Engineer: The target is a DUF5659 domain-containing protein from Eubacteriales.

Target sequence: MKDLNKEKDFKKPFMVFSDKLAAYLIFNQVKLLKVRPDIQDFSKNVYIFKNMKEIETLIQEYNDQLALS

Starting minibinder: QLSREEFRRLGFKSKEEMDRKIDFFSSALRKFARETREEGLPDLEILSQRFQILRDGKKDYNVVIFEEKNGTIFELKSKNGYDFEVKRIKKQ

In silico complex, binder last:
Amino acid sequence: MKDLNKEKDFKKPFMVFSDKLAAYLIFNQVKLLKVRPDIQDFSKNVYIFKNMKEIETLIQEYNDQLALS
Amino acid sequence: QLSREEFRRLGFKSKEEMDRKIDFFSSALRKFARETREEGLPDLEILSQRFQILRDGKKDYNVVIFEEKNGTIFELKSKNGYDFEVKRIKKQ
Repeated sequence: MKDLNKEKDFKKPFMVFSDKLAAYLIFNQVKLLKVRPDIQDFSKNVYIFKNMKEIETLIQEYNDQLALS
Repeated sequence: QLSREEFRRLGFKSKEEMDRKIDFFSSALRKFARETREEGLPDLEILSQRFQILRDGKKDYNVVIFEEKNGTIFELKSKNGYDFEVKRIKKQ
């Protein structure tokens, strides 16, 4: 467990580069703050979420569901 | 406020249904954000978001509503239980 990363992540928004993960987080009521283009590929989006404790658990659940597919 | 299980039961009756809705919604998000930028609008700053279940006789529709900083309301509504349509509404 990386407590130092959690403290620094607490002060910064959580960035998501996957449309599917972003959709999953939105459906699970994580607060979306901003959408902007990815500077490395303007055809793609960066989704910026409020940094919330639930995000780590939700990402794990999302990844677990992908593994079962 | 809906619990995660209530949300899944109302909008996702199976893992396969959830995967399909996630795929369709993610496609709508990508299209929505890209088209807004191509129209010359700034980065989207979201002030609020709501998740609703709209009941229309025979069907329940998932609706996600974003209010952005300049007062515009974006309504992403499922079309037939899976496809999402984007509707732009200027809020007074």

Analyst: All structures and binding effects here are computed predictions, not measurements.

Engineer: Does the binder with D23L and L44F bind more tightly or more loosely?

Analyst: Neither; it is predicted to bind about as well, so the parent sequence stays. L23 gives up a salt bridge to target K20. F44 rests against target V35 but lacks leucine's backbone hydrogen bond to it. The added packing may offset the polar losses.

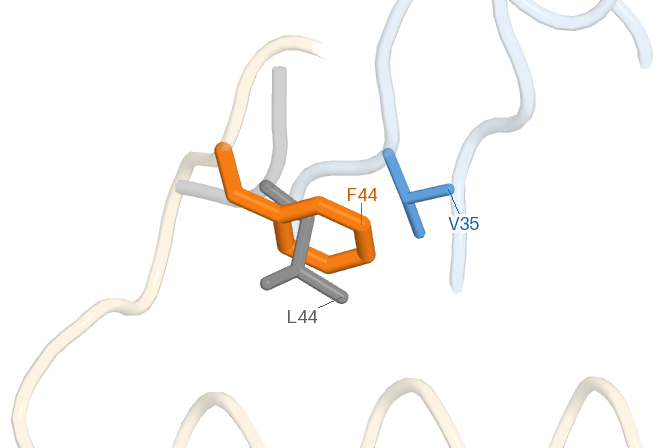
L44F beside target V35, with the old side chain gray, the new one orange and the target blue. Here and below, any dashes link polar atoms that lie close in one sampled model; only those that persist from model to model count as bonds in the text.

Engineer: What affinity change is expected for E6P with S26T?

Analyst: A large increase, and both replacements carry forward. In the binder's first helix, P6 meets target E61 and Q65, where E6 had no steady contact. Binder R9 gains a salt bridge to target E61 and a hydrogen bond to N28. T26 touches target D19 and K20 as serine did. Removing a negative charge near E61 may help, though neither replacement is tested alone.

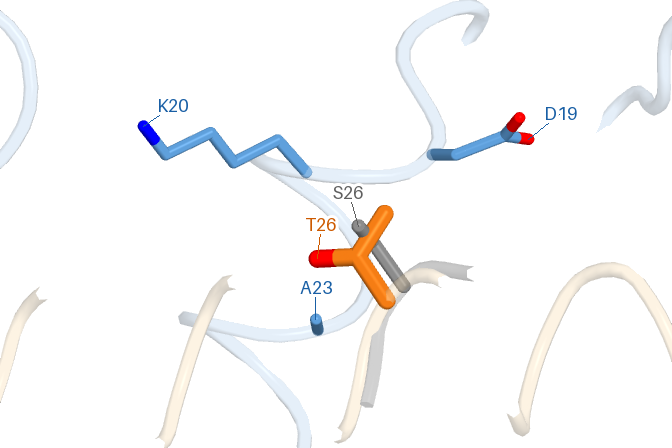
S26T with target D19, K20 and A23.

Engineer: Is the step with P6K, F12V, D43N and F84V an upgrade?

Analyst: No, a large predicted downgrade. K6 takes over binder R9's bonds to target N28 and E61. Both valines lose most or all of the phenylalanines' contact with target F27, and neutral N43 loses the salt bridge to target K34.

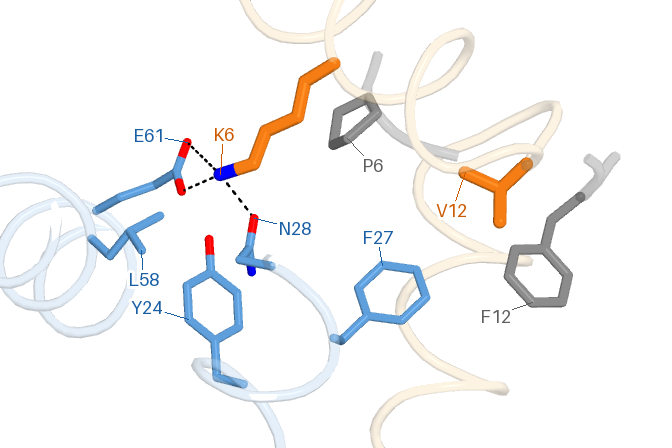
P6K and F12V near target F27, N28 and E61, with the old binder laid onto the new pose.

Engineer: How do Q1N and I22V affect affinity?

Analyst: Computed affinity decreases. Binder residue 1 hardly engages the target either way. In the second helix, the shorter V22 keeps target K20 and F27 but loses A23 and Y24, and binder L44's backbone bond to target V35 disappears.

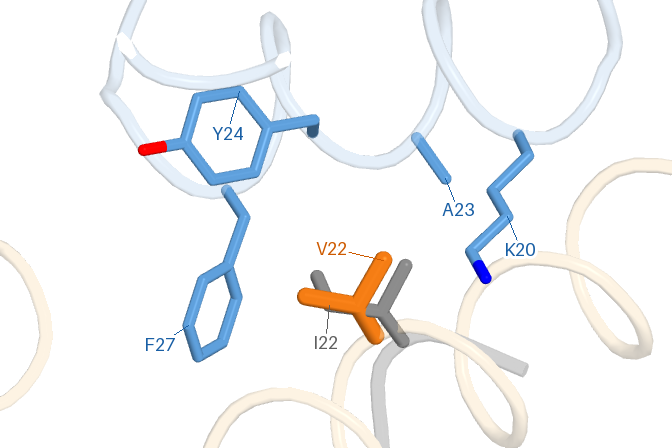
I22V with target K20, A23, Y24 and F27.

Engineer: Weaker or stronger with R9E and I46W?

Analyst: Much weaker in the prediction, with no reliable pose. Glutamate would face target E61 with a like charge, while tryptophan may crowd the spot where I46, in the binder's first strand, pairs its backbone with target L33.

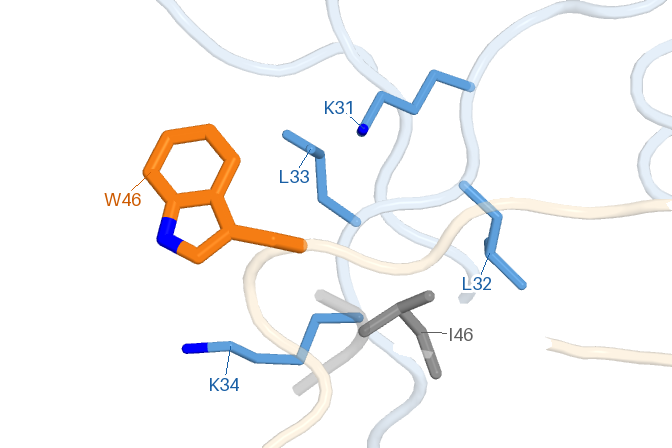
I46W with target K31, L32, L33 and K34.

Engineer: What is the net effect of I22V, T26G, F51T and T72D?

Analyst: A predicted gain in binding, making this the parent sequence. T51 trades target F27 for I26 and adds a backbone hydrogen bond to Q29. G26 only grazes target D19 and A23, and D72 makes no steady contact. V22 keeps target Y24 this time, and binder M18 gains it. Glycine may let the helix settle closer, so valine's value could depend on its neighbours.

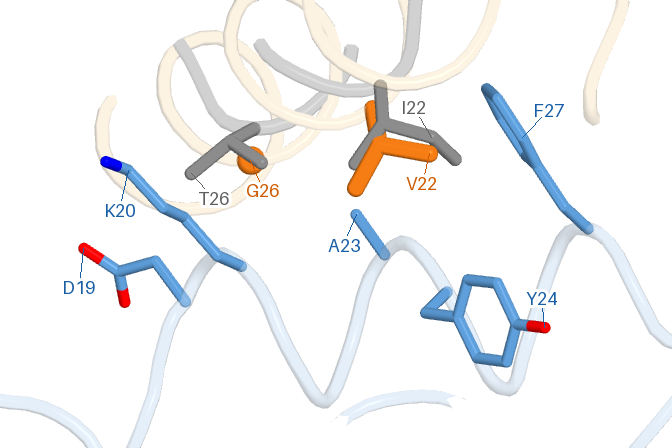
I22V and T26G with target D19, K20, A23, Y24 and F27.

Engineer: Is binding tighter or looser with K15L and L44V?

Analyst: Looser, as modelled. Binder K15 hydrogen-bonds to the backbone of target Q65 and touches L68; leucine can only lean against Q65. V44 keeps the backbone bond to target V35 but loses the packing there, perhaps through its shorter reach.

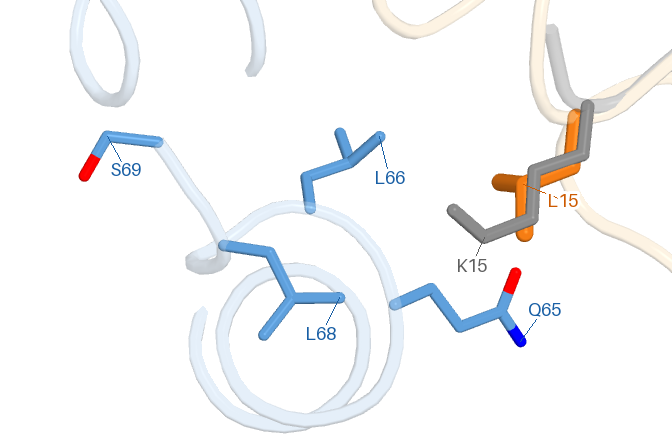
K15L with target Q65, L66, L68 and S69.

Engineer: What change in affinity is expected from K15R and A33M?

Analyst: A decrease. R15 preserves the charge but loses target Q65. M33 gains contact with target V35 and N45, while binder L29 loses target A22 and A23, suggesting that the extra bulk shifts the helix.

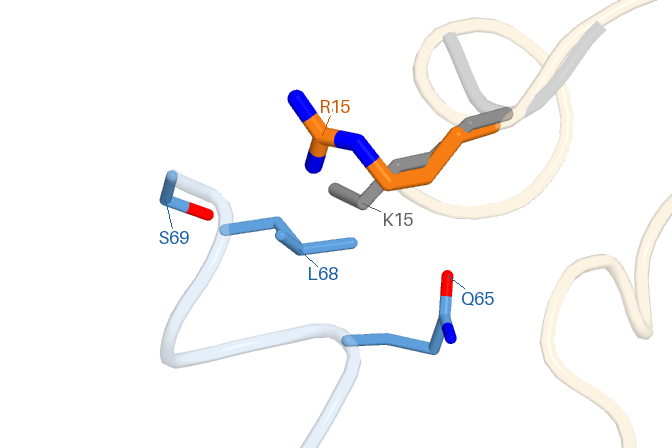
K15R with target Q65, L68 and S69.

Engineer: Do R9Y, R37Q, I46E and V64F make an upgrade?

Analyst: No, a steep computed downgrade, with no trustworthy pose. Tyrosine cannot form R9's salt bridge to target E61, and glutamate brings charge to where I46 meets target L32 and L33. The parent's R37 and V64 also touch the target, so the cause is unresolved.

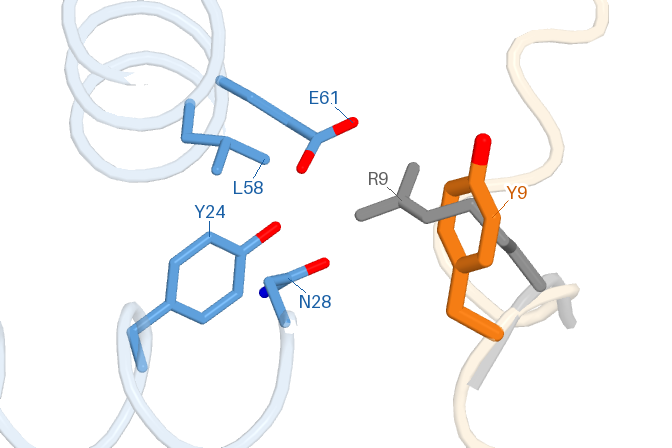
R9Y near target N28 and E61, with the variant laid onto the earlier design's pose.

Engineer: Evaluate the step with F12D, L29Y, P42W and E45R.

Analyst: Predicted affinity decreases sharply, and the binder's placement is uncertain. D12 removes an aromatic partner of target F27, and R45 would put positive charge beside target K34. The larger rings at binder positions 29 and 42 may also fit poorly.

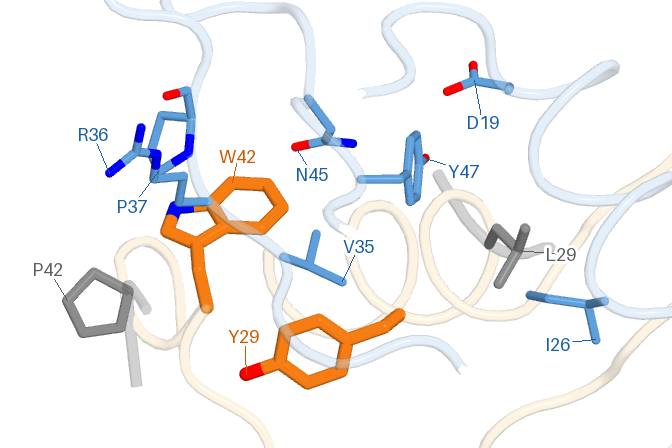
L29Y and P42W near target I26, P37 and Y47, with the variant laid onto the earlier design's pose.

Engineer: Weaker or stronger with N62V and K87R?

Analyst: Stronger, by prediction, and both join the parent sequence. In the second strand, V62 reaches target F27, whereas asparagine had no steady contact. Binder position 87 has none before or after, so hydrophobic cover for that ring is the likelier explanation.

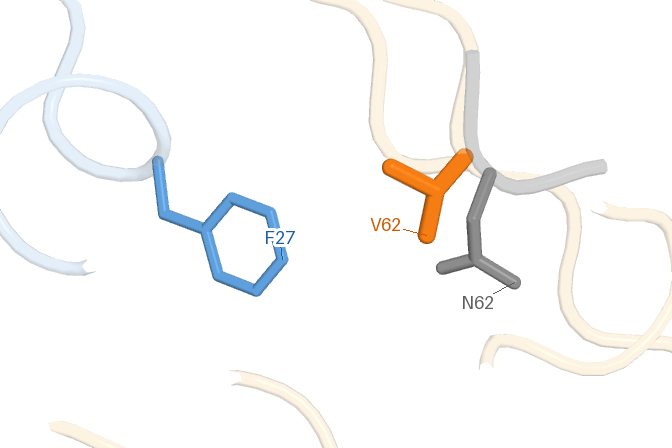
N62V with target F27.

Engineer: What is the net effect of F12Q, F25V, L44F and F66M?

Analyst: A large predicted loss, without a dependable pose. Three binder rings go: F12 from target F27, F25 from target A23, I26 and F27, and F66 from target L32. L44F appeared earlier in a neutral step, which points suspicion toward those missing rings.

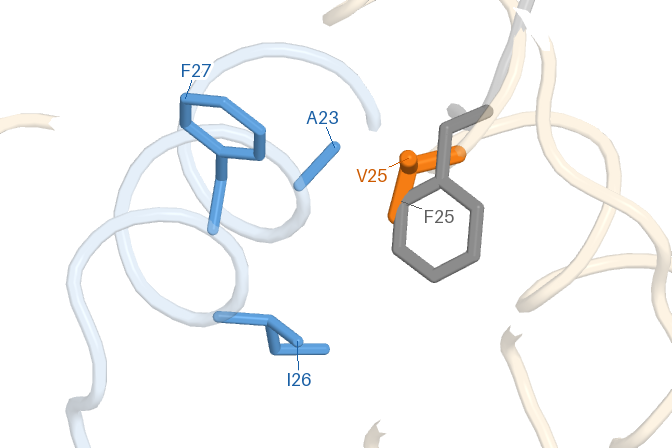
F25V with target A23, I26 and F27.

Engineer: Do L44P and E45S tighten or loosen binding?

Analyst: They loosen it greatly in the model. Both positions disengage, releasing target V35 and K34. Proline has no backbone amide hydrogen and bends strands, so it plausibly disrupts the pairing with the target.

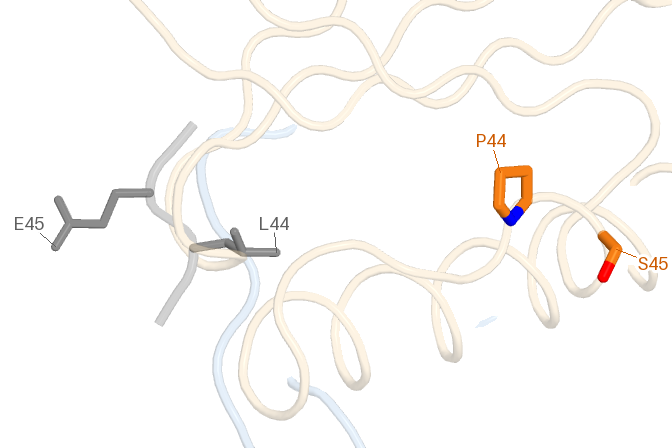
L44P and E45S, with the old binder laid onto the new pose and no target residue close enough to draw.

Engineer: What is the expected affinity change for F25S and L44Q?

Analyst: A large decrease, with no convincing pose. Polar side chains replace hydrophobic ones, probably weakening both the helix's hold on target A23, I26 and F27 and the strand's hold on target V35.

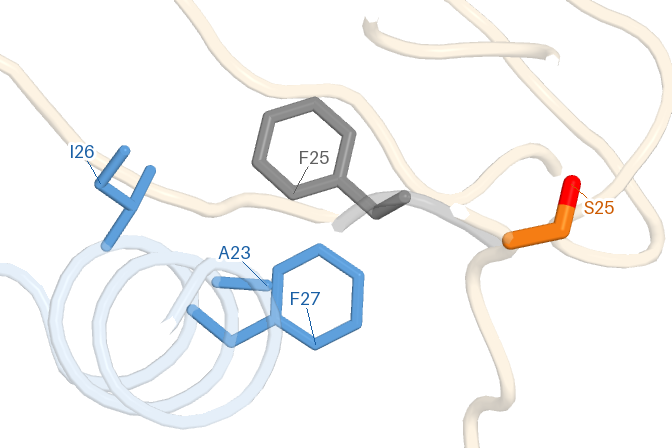
F25S near target A23, I26 and F27, with the variant laid onto the earlier design's pose.

Engineer: Is R4L with F66M an upgrade?

Analyst: No, a major predicted downgrade. L4 loses the backbone hydrogen bond to target Q65, and flexible M66 only brushes target L32, which phenylalanine rested against. Binder L29 also loses target A22, A23 and I26, so the disturbance appears to spread.

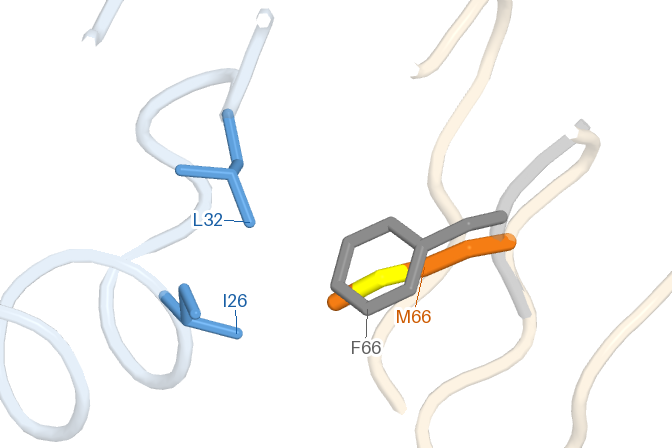
F66M with target I26 and L32.

Engineer: How do L44M and F66Y affect affinity?

Analyst: Computed affinity decreases steeply. Yet M44 keeps its contacts with target V35, and Y66 still meets target L32. Binder L29 loses target A22 while other contacts appear, so the contacts do not explain a drop this large.

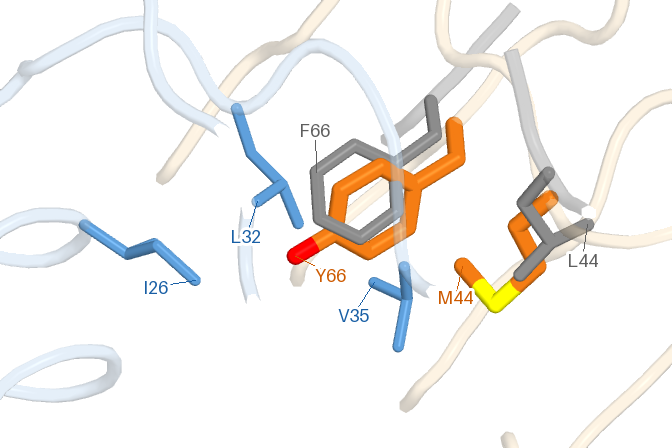
L44M and F66Y with target I26, L32 and V35.

Engineer: Weaker or stronger with L29E and P42V?

Analyst: Far weaker, as predicted, with no settled pose. Binder P42 only skims the target, but L29 nestles among target A22, A23, I26 and Y47. Burying a carboxylate in that hydrophobic patch is probably costly.

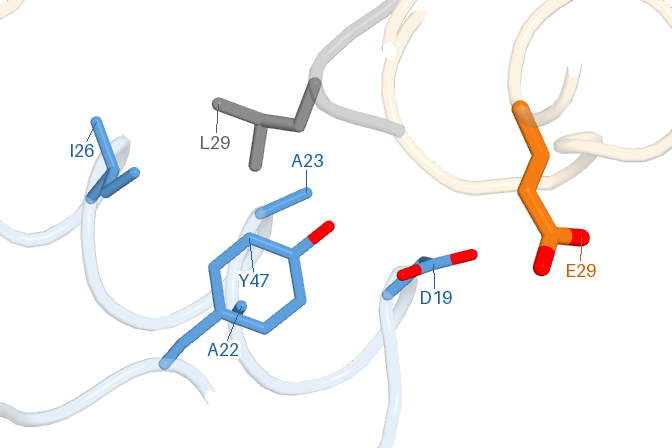
L29E near target A22, A23, I26 and Y47, with the variant laid onto the earlier design's pose.

Engineer: What is the net effect of Q49Y and I53F?

Analyst: A large loss in modelled binding. Y49 keeps the hydrogen bonds to the backbone of target V30 and L32 and adds packing, while F53 still touches target F27. However, binder L29, L44 and I46 each lose some packing, so the larger rings may displace their neighbours.

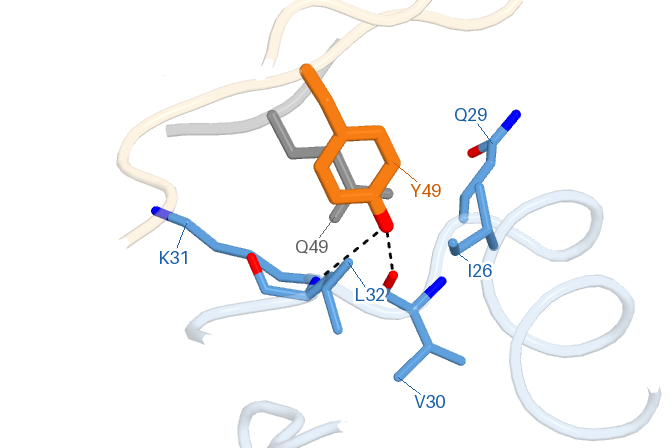
Q49Y with target I26, V30, K31 and L32.

Engineer: Is binding tighter or looser with G26Q and L29E?

Analyst: Looser, in the prediction. The binder adopts a different pose in which neither residue steadily touches the target. That again fits a hydrophobic patch rejecting charge, though glutamine's bulk may contribute.

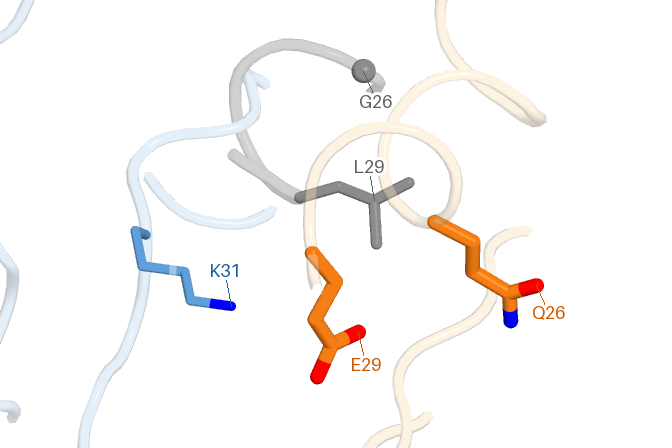
L29E and G26Q with target K31, the old binder laid onto the new pose.

Engineer: Which design comes out best overall?

Analyst: The one carrying E6P, I22V, S26G, F51T, N62V, T72D and K87R. It is predicted to bind far better than the start, with a confidently modelled interface.

Final sequence: QLSREPFRRLGFKSKEEMDRKVDFFGSALRKFARETREEGLPDLEILSQRTQILRDGKKDYVVVIFEEKNGDIFELKSKNGYDFEVRRIKKQ

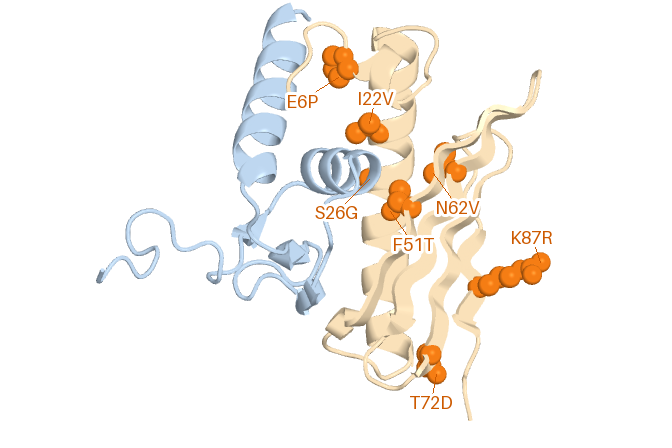
The final complex, with the target pale blue, the binder pale orange and side chains that differ from the start as orange spheres.

Engineer: What does this target want from a binder?

Analyst: The predictions favor hydrophobic cover for the target helix bearing A23, I26 and F27. Binder F25 and L29 lie against it, while L10, F12, V22, I53 and V62 help surround target F27. Alongside, they favor a strand whose L44 and I46 pair with the backbone of target V35 and L33, supported by binder F66 against target L32 and hydrogen bonds from binder Q49 and T51.

At the edges, they favor binder P6 and a positive R9 near target E61, lysine at 15 for target Q65, and an acidic residue at 45 beside target K34. Small residues suit binder position 26.

Because replacements come in groups, individual preferences remain inferences. The predictions argue against charge at binder positions 29 and 46, proline at 44, replacing the phenylalanines at 12, 25 and 66, and enlarging 49 and 53 together.